Fitting a minibinder to a ribosomal protein acetyltransferase

How does a small helical protein hold on to a surface that is greasy in some places and charged in others? That was the problem posed by this site, where valines and aromatic rings lay among acidic and basic side chains. Covering the former sheds water profitably, while covering the latter is costly unless they get new partners.

The target was the [ribosomal protein bS18]-alanine N-acetyltransferase from Lachnospiraceae, possibly just one domain of it: MITKAEMGDVLAIQAVENLCFKDAWTKKMITSALEGVYDEVYVYREKESIVGYIDFRIVQDEAEVFRIAVVPEKRKMHCAWQLMEVMQEVCRQKNIVKQFLEVRVSNEPAIALYQKYGFVEIGRRKEYYINPVEDAILMKKEEEKC

The starting design was a 68-residue minibinder: RSIAEVLKYAIRFSKEFLETGSTGNERNALKLVKEARERGANLPSVEEFKRMFDKDHDRLRETVKALQ

This is the structural model for those sequences.
Amino acid sequence: MITKAEMGDVLAIQAVENLCFKDAWTKKMITSALEGVYDEVYVYREKESIVGYIDFRIVQDEAEVFRIAVVPEKRKMHCAWQLMEVMQEVCRQKNIVKQFLEVRVSNEPAIALYQKYGFVEIGRRKEYYINPVEDAILMKKEEEKC
Amino acid sequence: RSIAEVLKYAIRFSKEFLETGSTGNERNALKLVKEARERGANLPSVEEFKRMFDKDHDRLRETVKALQ
Repeated sequence: MITKAEMGDVLAIQAVENLCFKDAWTKKMITSALEGVYDEVYVYREKESIVGYIDFRIVQDEAEVFRIAVVPEKRKMHCAWQLMEVMQEVCRQKNIVKQFLEVRVSNEPAIALYQKYGFVEIGRRKEYYINPVEDAILMKKEEEKC
Repeated sequence: RSIAEVLKYAIRFSKEFLETGSTGNERNALKLVKEARERGANLPSVEEFKRMFDKDHDRLRETVKALQ
């Protein structure tokens, strides 16, 4: 079940971060995201735990994926899919016209997921990521006009 | 949102850009700088901010510090 994150979720989100990333967000960074007026943070709950979350930002009529994480289990792909569905529904409700993200060039599963949602590559940034150093693909989804 | 809050987040996104190089932070900071200037804030131009993000990070740091 996916719900909007609450301040009581900070430690559980941190646990997901520590399982997913070498450059995990600190407690302070997660707290700032939950308090951020431009952040939309949703968590994927399974019983007594959080197994994934998404932080996307909406500024004016544009949105971007800032963080998406799912614990390393065989269900990782369908959880990321469901988090993206929540983002797409929120963006539809708010009439967002453009969506953006950056992703490691090596992250083939994430790139495939984003392409499925209509994101296309618009550029690359050399050595954008660290630990390890890696290029990023910049991707954009433009919403259709009615 | 108040001009003060718009400025707060323009500064926050600029700081996050300086820490991460995130294109999203630059994009969001520039949108908020533009909005604040349109509402009367006394800030460097959007073009000056673009140059700071693109190549003059020392000036960006000084500007962020001065605006806090």

Every structure and every change in binding described here was computed, and none was measured. The binder met the target mainly through its first two helices. A script chose the substitutions, and each variant was compared with the best design so far, the incumbent.

We began with N25M, in the binder's second helix, where the asparagine had hydrogen-bonded to target R57. The prediction flagged a possible loss of affinity, and the starting design stayed. No reliable bound arrangement emerged. Methionine is longer and lacks the amide, and either difference might have mattered.

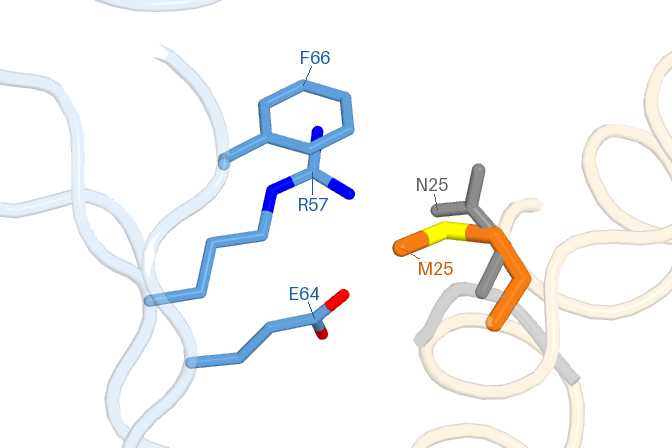
N25M near target R57, E64 and F66, with the old side chain gray, the new one orange and target residues blue. Each close-up shows one of several predicted models, with close polar atoms joined by dashes; a bond that most other predictions lack is treated as absent in the text.

Next came T23S+N28Q, both in that same helix. The backbone of T23 had hydrogen-bonded to target Y128, and N28 had rested against target V59. If both were made, binding would probably be improved, and the pair became the incumbent. S23 bonded to target E102 through both backbone and hydroxyl, while Q28 kept V59, lay against target R57 and bonded to its backbone. Binder G21 gained a backbone bond to target R125, and binder K31 traded the V59 backbone for target Q60 and D61. Glutamine's extra reach plausibly helped, but neither substitution could be credited alone.

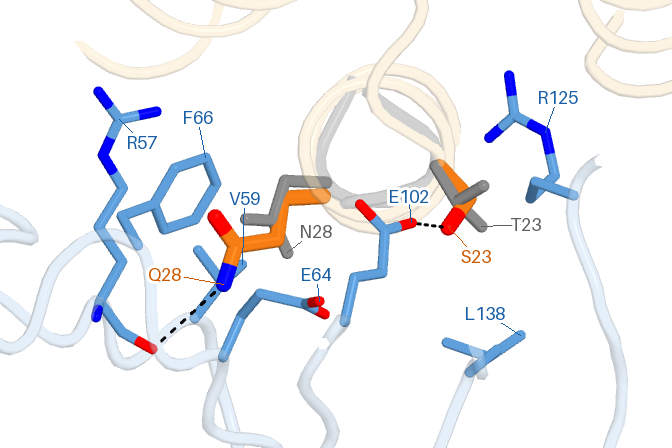
T23S+N28Q among target R57, V59, E64, F66, E102, R125 and L138.

E16M, in the first helix, replaced a glutamate that had formed a salt bridge with target R57. Think of it as a predicted downgrade to binding; it was set aside. The methionine only grazed R57, suggesting that a neutral chain of similar length could not substitute for the negative charge.

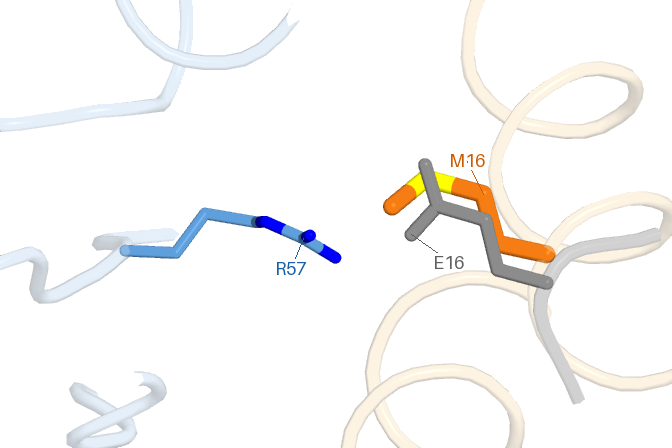
E16M beside target R57.

A turn away, F13E replaced a ring that had lain against target Y38 and R57. In its presence, predicted binding appeared essentially unaffected, so the incumbent stayed. E13 made a salt bridge with R57, and binder R12 and R27 gained bridges to target D39 and E102. However, binder G21 and N25 lost their bonds to target R125 and R57. The gains and losses may have roughly cancelled.

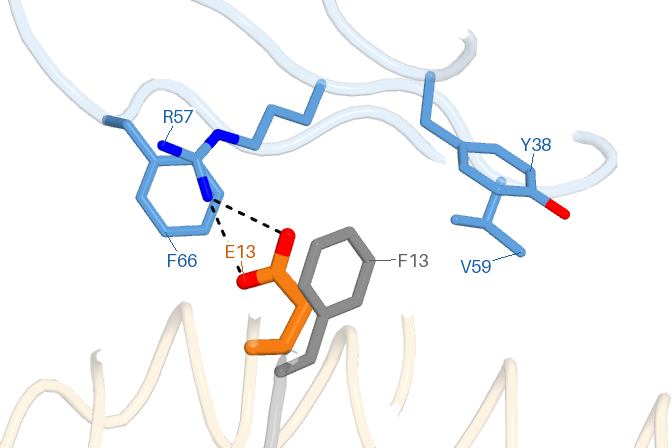
F13E with target Y38, R57, V59 and F66.

G24N added a side chain to the second helix, where glycine had made only glancing contact with target E64, F66 and E102. This variant was predicted to be a far weaker binder than the incumbent and was dropped. It found no convincing placement. The helix probably ran so close to the target here that an asparagine had no room.

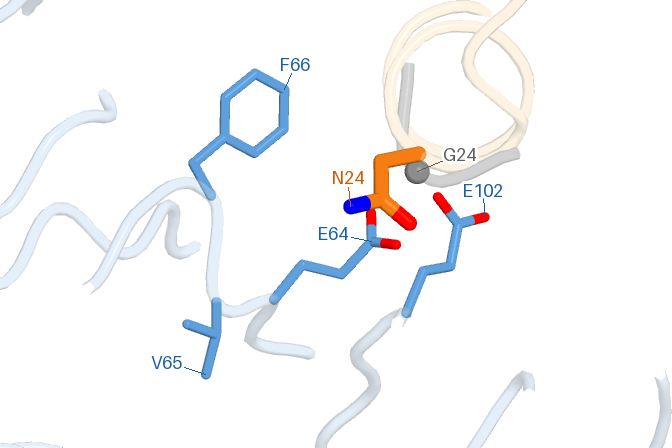
G24N facing target E64, V65, F66 and E102.

R27Y changed a second-helix arginine that had paired with target E64 and leaned on target F100. Within the binder, this change sharply decreased the predicted affinity, and R27 stayed. The complex could no longer be modelled with confidence. Tyrosine could in principle stack on a phenylalanine, but it lacks both the charge and the flexible reach that arginine presumably needed.

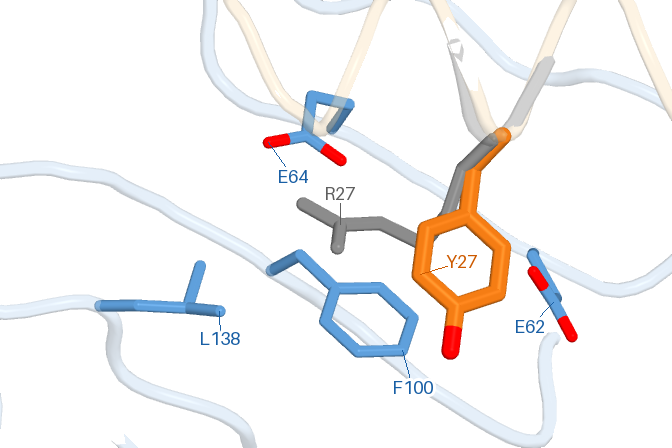
R27Y, with the variant laid onto the earlier design's pose, near target E62, E64, F100 and L138.

R27N+Q28F altered that arginine together with its neighbor, which had touched target R57 and V59 and bonded to the R57 backbone. The flag here was a possible large loss of affinity, and neither was kept. No dependable docking was found. The pair removed a positive charge and a hydrogen-bonding side chain while adding a bulky ring, so the blame could not be divided.

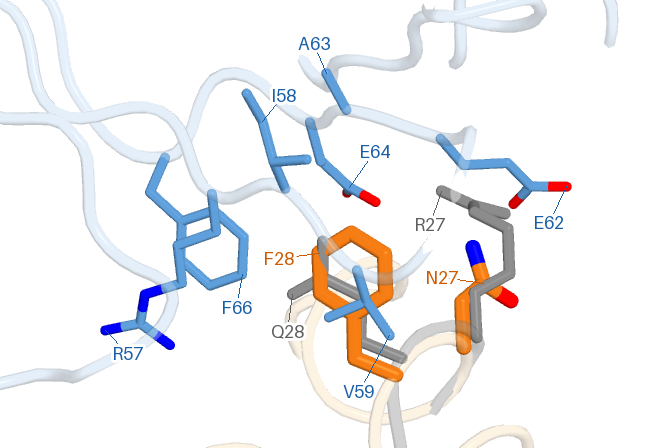
R27N+Q28F alongside target R57, I58, V59, E62, A63, E64 and F66.

Further along the helix, L32V shortened a leucine that had nestled against target Y38 and V59. If it were made, binding would probably be severely compromised, so leucine remained. The binder's placement became uncertain. Valine may have been too short to cover this hydrophobic patch, and its branching near the backbone also suits helices less well.

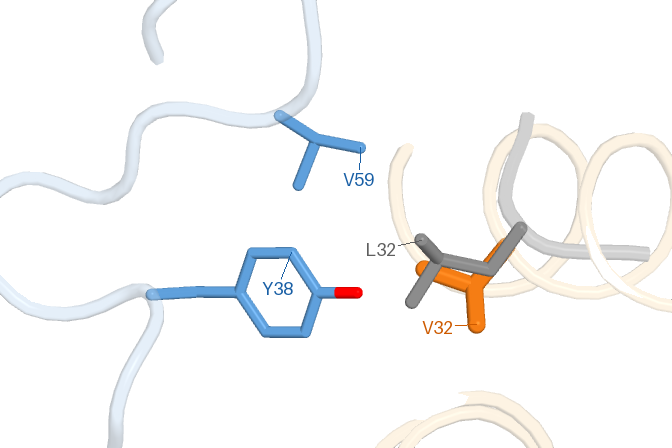
L32V next to target Y38 and V59.

R1F sat at the binder's amino terminus, where arginine had lain along target V37 and Y38 and bonded to the V37 backbone. Think of this one as a large predicted downgrade, also discarded. No trustworthy complex resulted. A ring might seem suited to such neighbors, but arginine offers a hydrocarbon stem with a hydrogen-bonding tip, and perhaps both were useful.

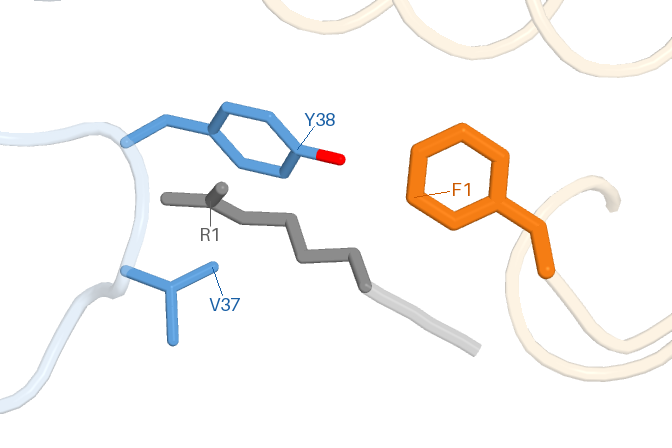
R1F, with the variant laid onto the earlier design's pose, by target V37 and Y38.

S23A removed the hydroxyl from the serine that had bonded to target E102. With it present, computed binding appeared about the same, and serine was retained. The A23 backbone bonded to target Y128, while the binder's G24 backbone and R27 took up E102. Binder E5 and G21 lost contact with target V37 and R125. The hydroxyl seemed dispensable, probably because neighbors could satisfy the glutamate.

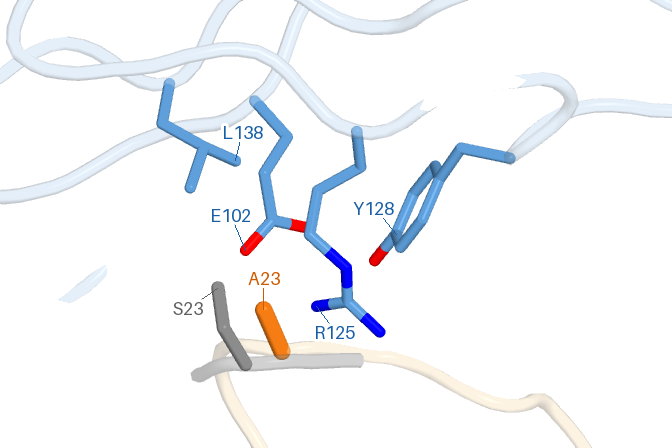
S23A amid target E102, R125, Y128 and L138.

E26R reversed a charge in the second helix, at a position with no persistent target contact. This variant was predicted to be a stronger binder than the incumbent and took its place. The arginine made no lasting contact either, so the contacts did not explain the gain. Longer-range attraction to the target's acidic residues was one possibility.

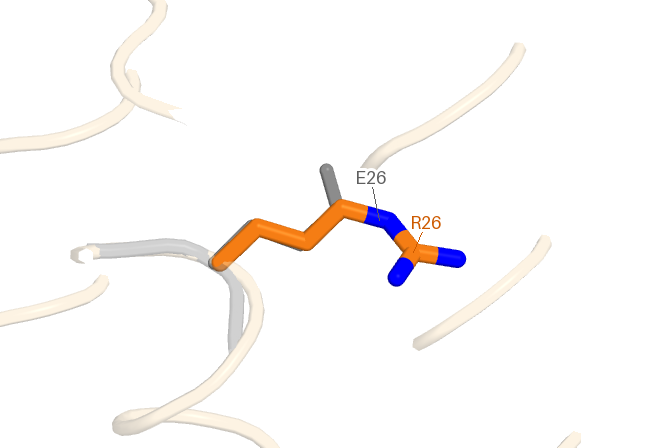
E26R, with no target residue close enough to be drawn.

R27K kept the positive charge of the residue that had engaged target E64 and F100. Within the binder, the change greatly decreased the expected affinity, and it was rejected. The binding geometry was left unresolved. Since tyrosine had also failed here, the likely requirement was arginine's flat, charged guanidinium group, which can pair with a carboxylate while lying against a ring.

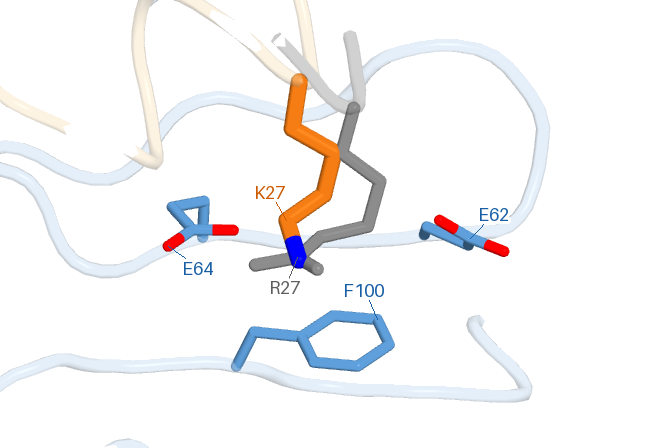
R27K near target E62, E64 and F100.

Y9W+E35D touched both helices. Binder Y9 had covered target G36, V37 and Y38 and bonded to the V37 backbone, while binder E35 had bonded to target Q60. The prediction flagged a possible large affinity loss, and the incumbent stood. W9 covered the same residues without the hydrogen bond. The shorter D35 scarcely reached Q60, and binder K31 lost its backbone bond to that residue. Either substitution, or both, could have been responsible.

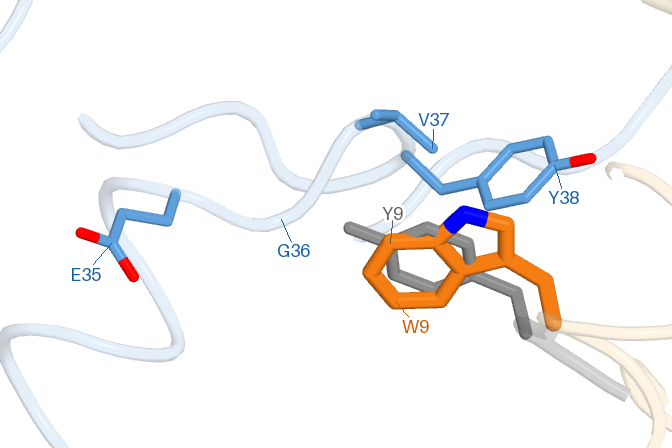
The Y9W substitution against target E35, G36, V37 and Y38.

V6W enlarged a first-helix valine that had just brushed target Y38. If it were made, binding would probably be badly compromised, and so valine stayed. No credible bound structure was obtained. Light contact need not mean spare room, and the indole may have crowded Y38 or the binder's own helices.

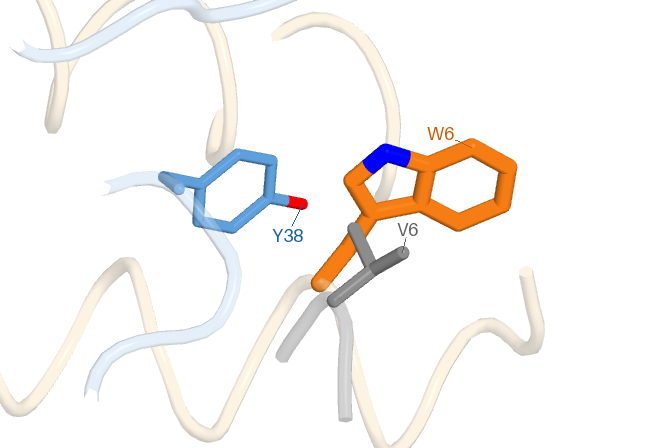
V6W beside target Y38.

Y9F removed only the hydroxyl from the tyrosine that had covered target G36 to Y38 and bonded to the V37 backbone. Think of it as a predicted downgrade, and it was not adopted. F9 kept the packing but lost the hydrogen bond, as tryptophan had, which suggested that the hydroxyl contributed something beyond the ring.

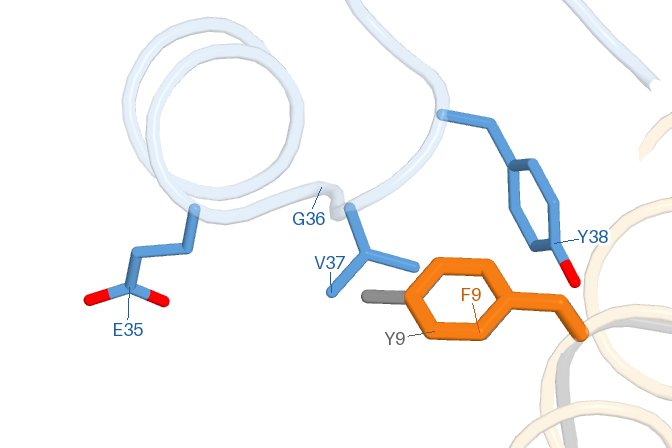
Y9F against target E35, G36, V37 and Y38.

F13N put a small amide in place of the ring that had contacted target Y38 and R57. In its presence, predicted binding appeared enhanced, and it became the incumbent. N13 itself only skimmed target F66. Binder R12 gained a hydrogen bond to target S32 and a salt bridge to D39, though it also approached the like-charged R57. Binder N25 lost its bond to R57, and binder K31 lost its bridge to target D61 and its backbone bond to Q60. Removing the ring may have let R12 settle, but glutamate had also allowed the D39 bridge, so asparagine's advantage was not fully explained.

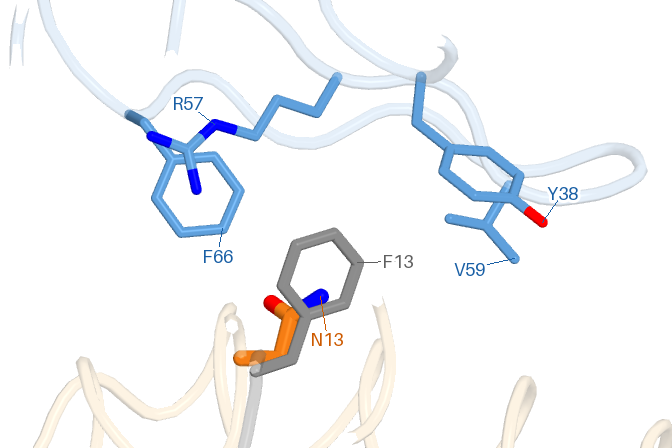
F13N with target Y38, R57, V59 and F66.

K65E reversed a charge in the fourth helix, where lysine had no sustained contact with the target. This variant was predicted to bind far more weakly than the incumbent and was discarded. The glutamate also stayed out of steady contact, yet the binder shifted on the target. Altered overall charge or helix packing might have been involved; direct contacts offered no answer.

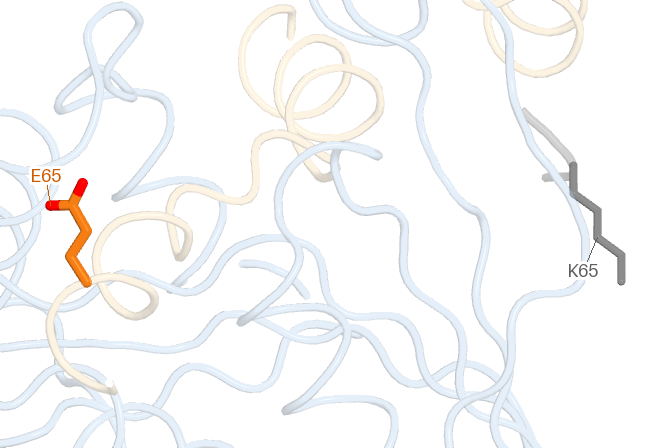
K65E, with the old binder laid onto the new pose and no target residue close enough to be drawn.

The best design overall therefore carried F13N+T23S+E26R+N28Q. It was predicted to bind far better than the start, with a confidently modelled interface, and its sequence was: RSIAEVLKYAIRNSKEFLETGSSGNRRQALKLVKEARERGANLPSVEEFKRMFDKDHDRLRETVKALQ

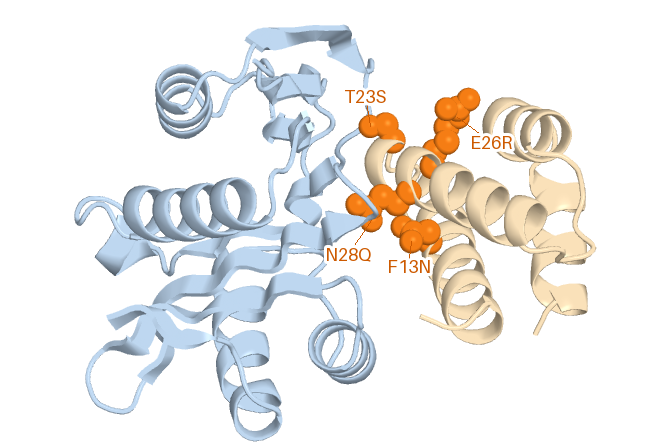
The whole final complex, with the target pale blue, the binder pale orange and side chains that differ from the start as orange spheres.

So what did this target want? The predictions favored covering its G36 to Y38 loop and V59 with binder R1, Y9 and L32. Tyrosine was preferred at 9, although its hydrogen bond did not persist in the final model. They favored an acid at binder 16 for target R57 and, specifically, arginine at 27 for target E64 and F100. Binder R12, S23, Q28, K31 and E35 supplied polar partners for target D39, E102, the R57 backbone, E62 and Q60 respectively, with alanine also tolerated at 23.

The predictions also favored asparagine over phenylalanine at binder 13, asparagine over methionine at 25, and positive over negative charge at 26 and 65, away from the contact surface. They argued against enlarging V6 or G24, against shortening L32, and against trading the charged side chains at 1, 16 and 27 for greasier ones.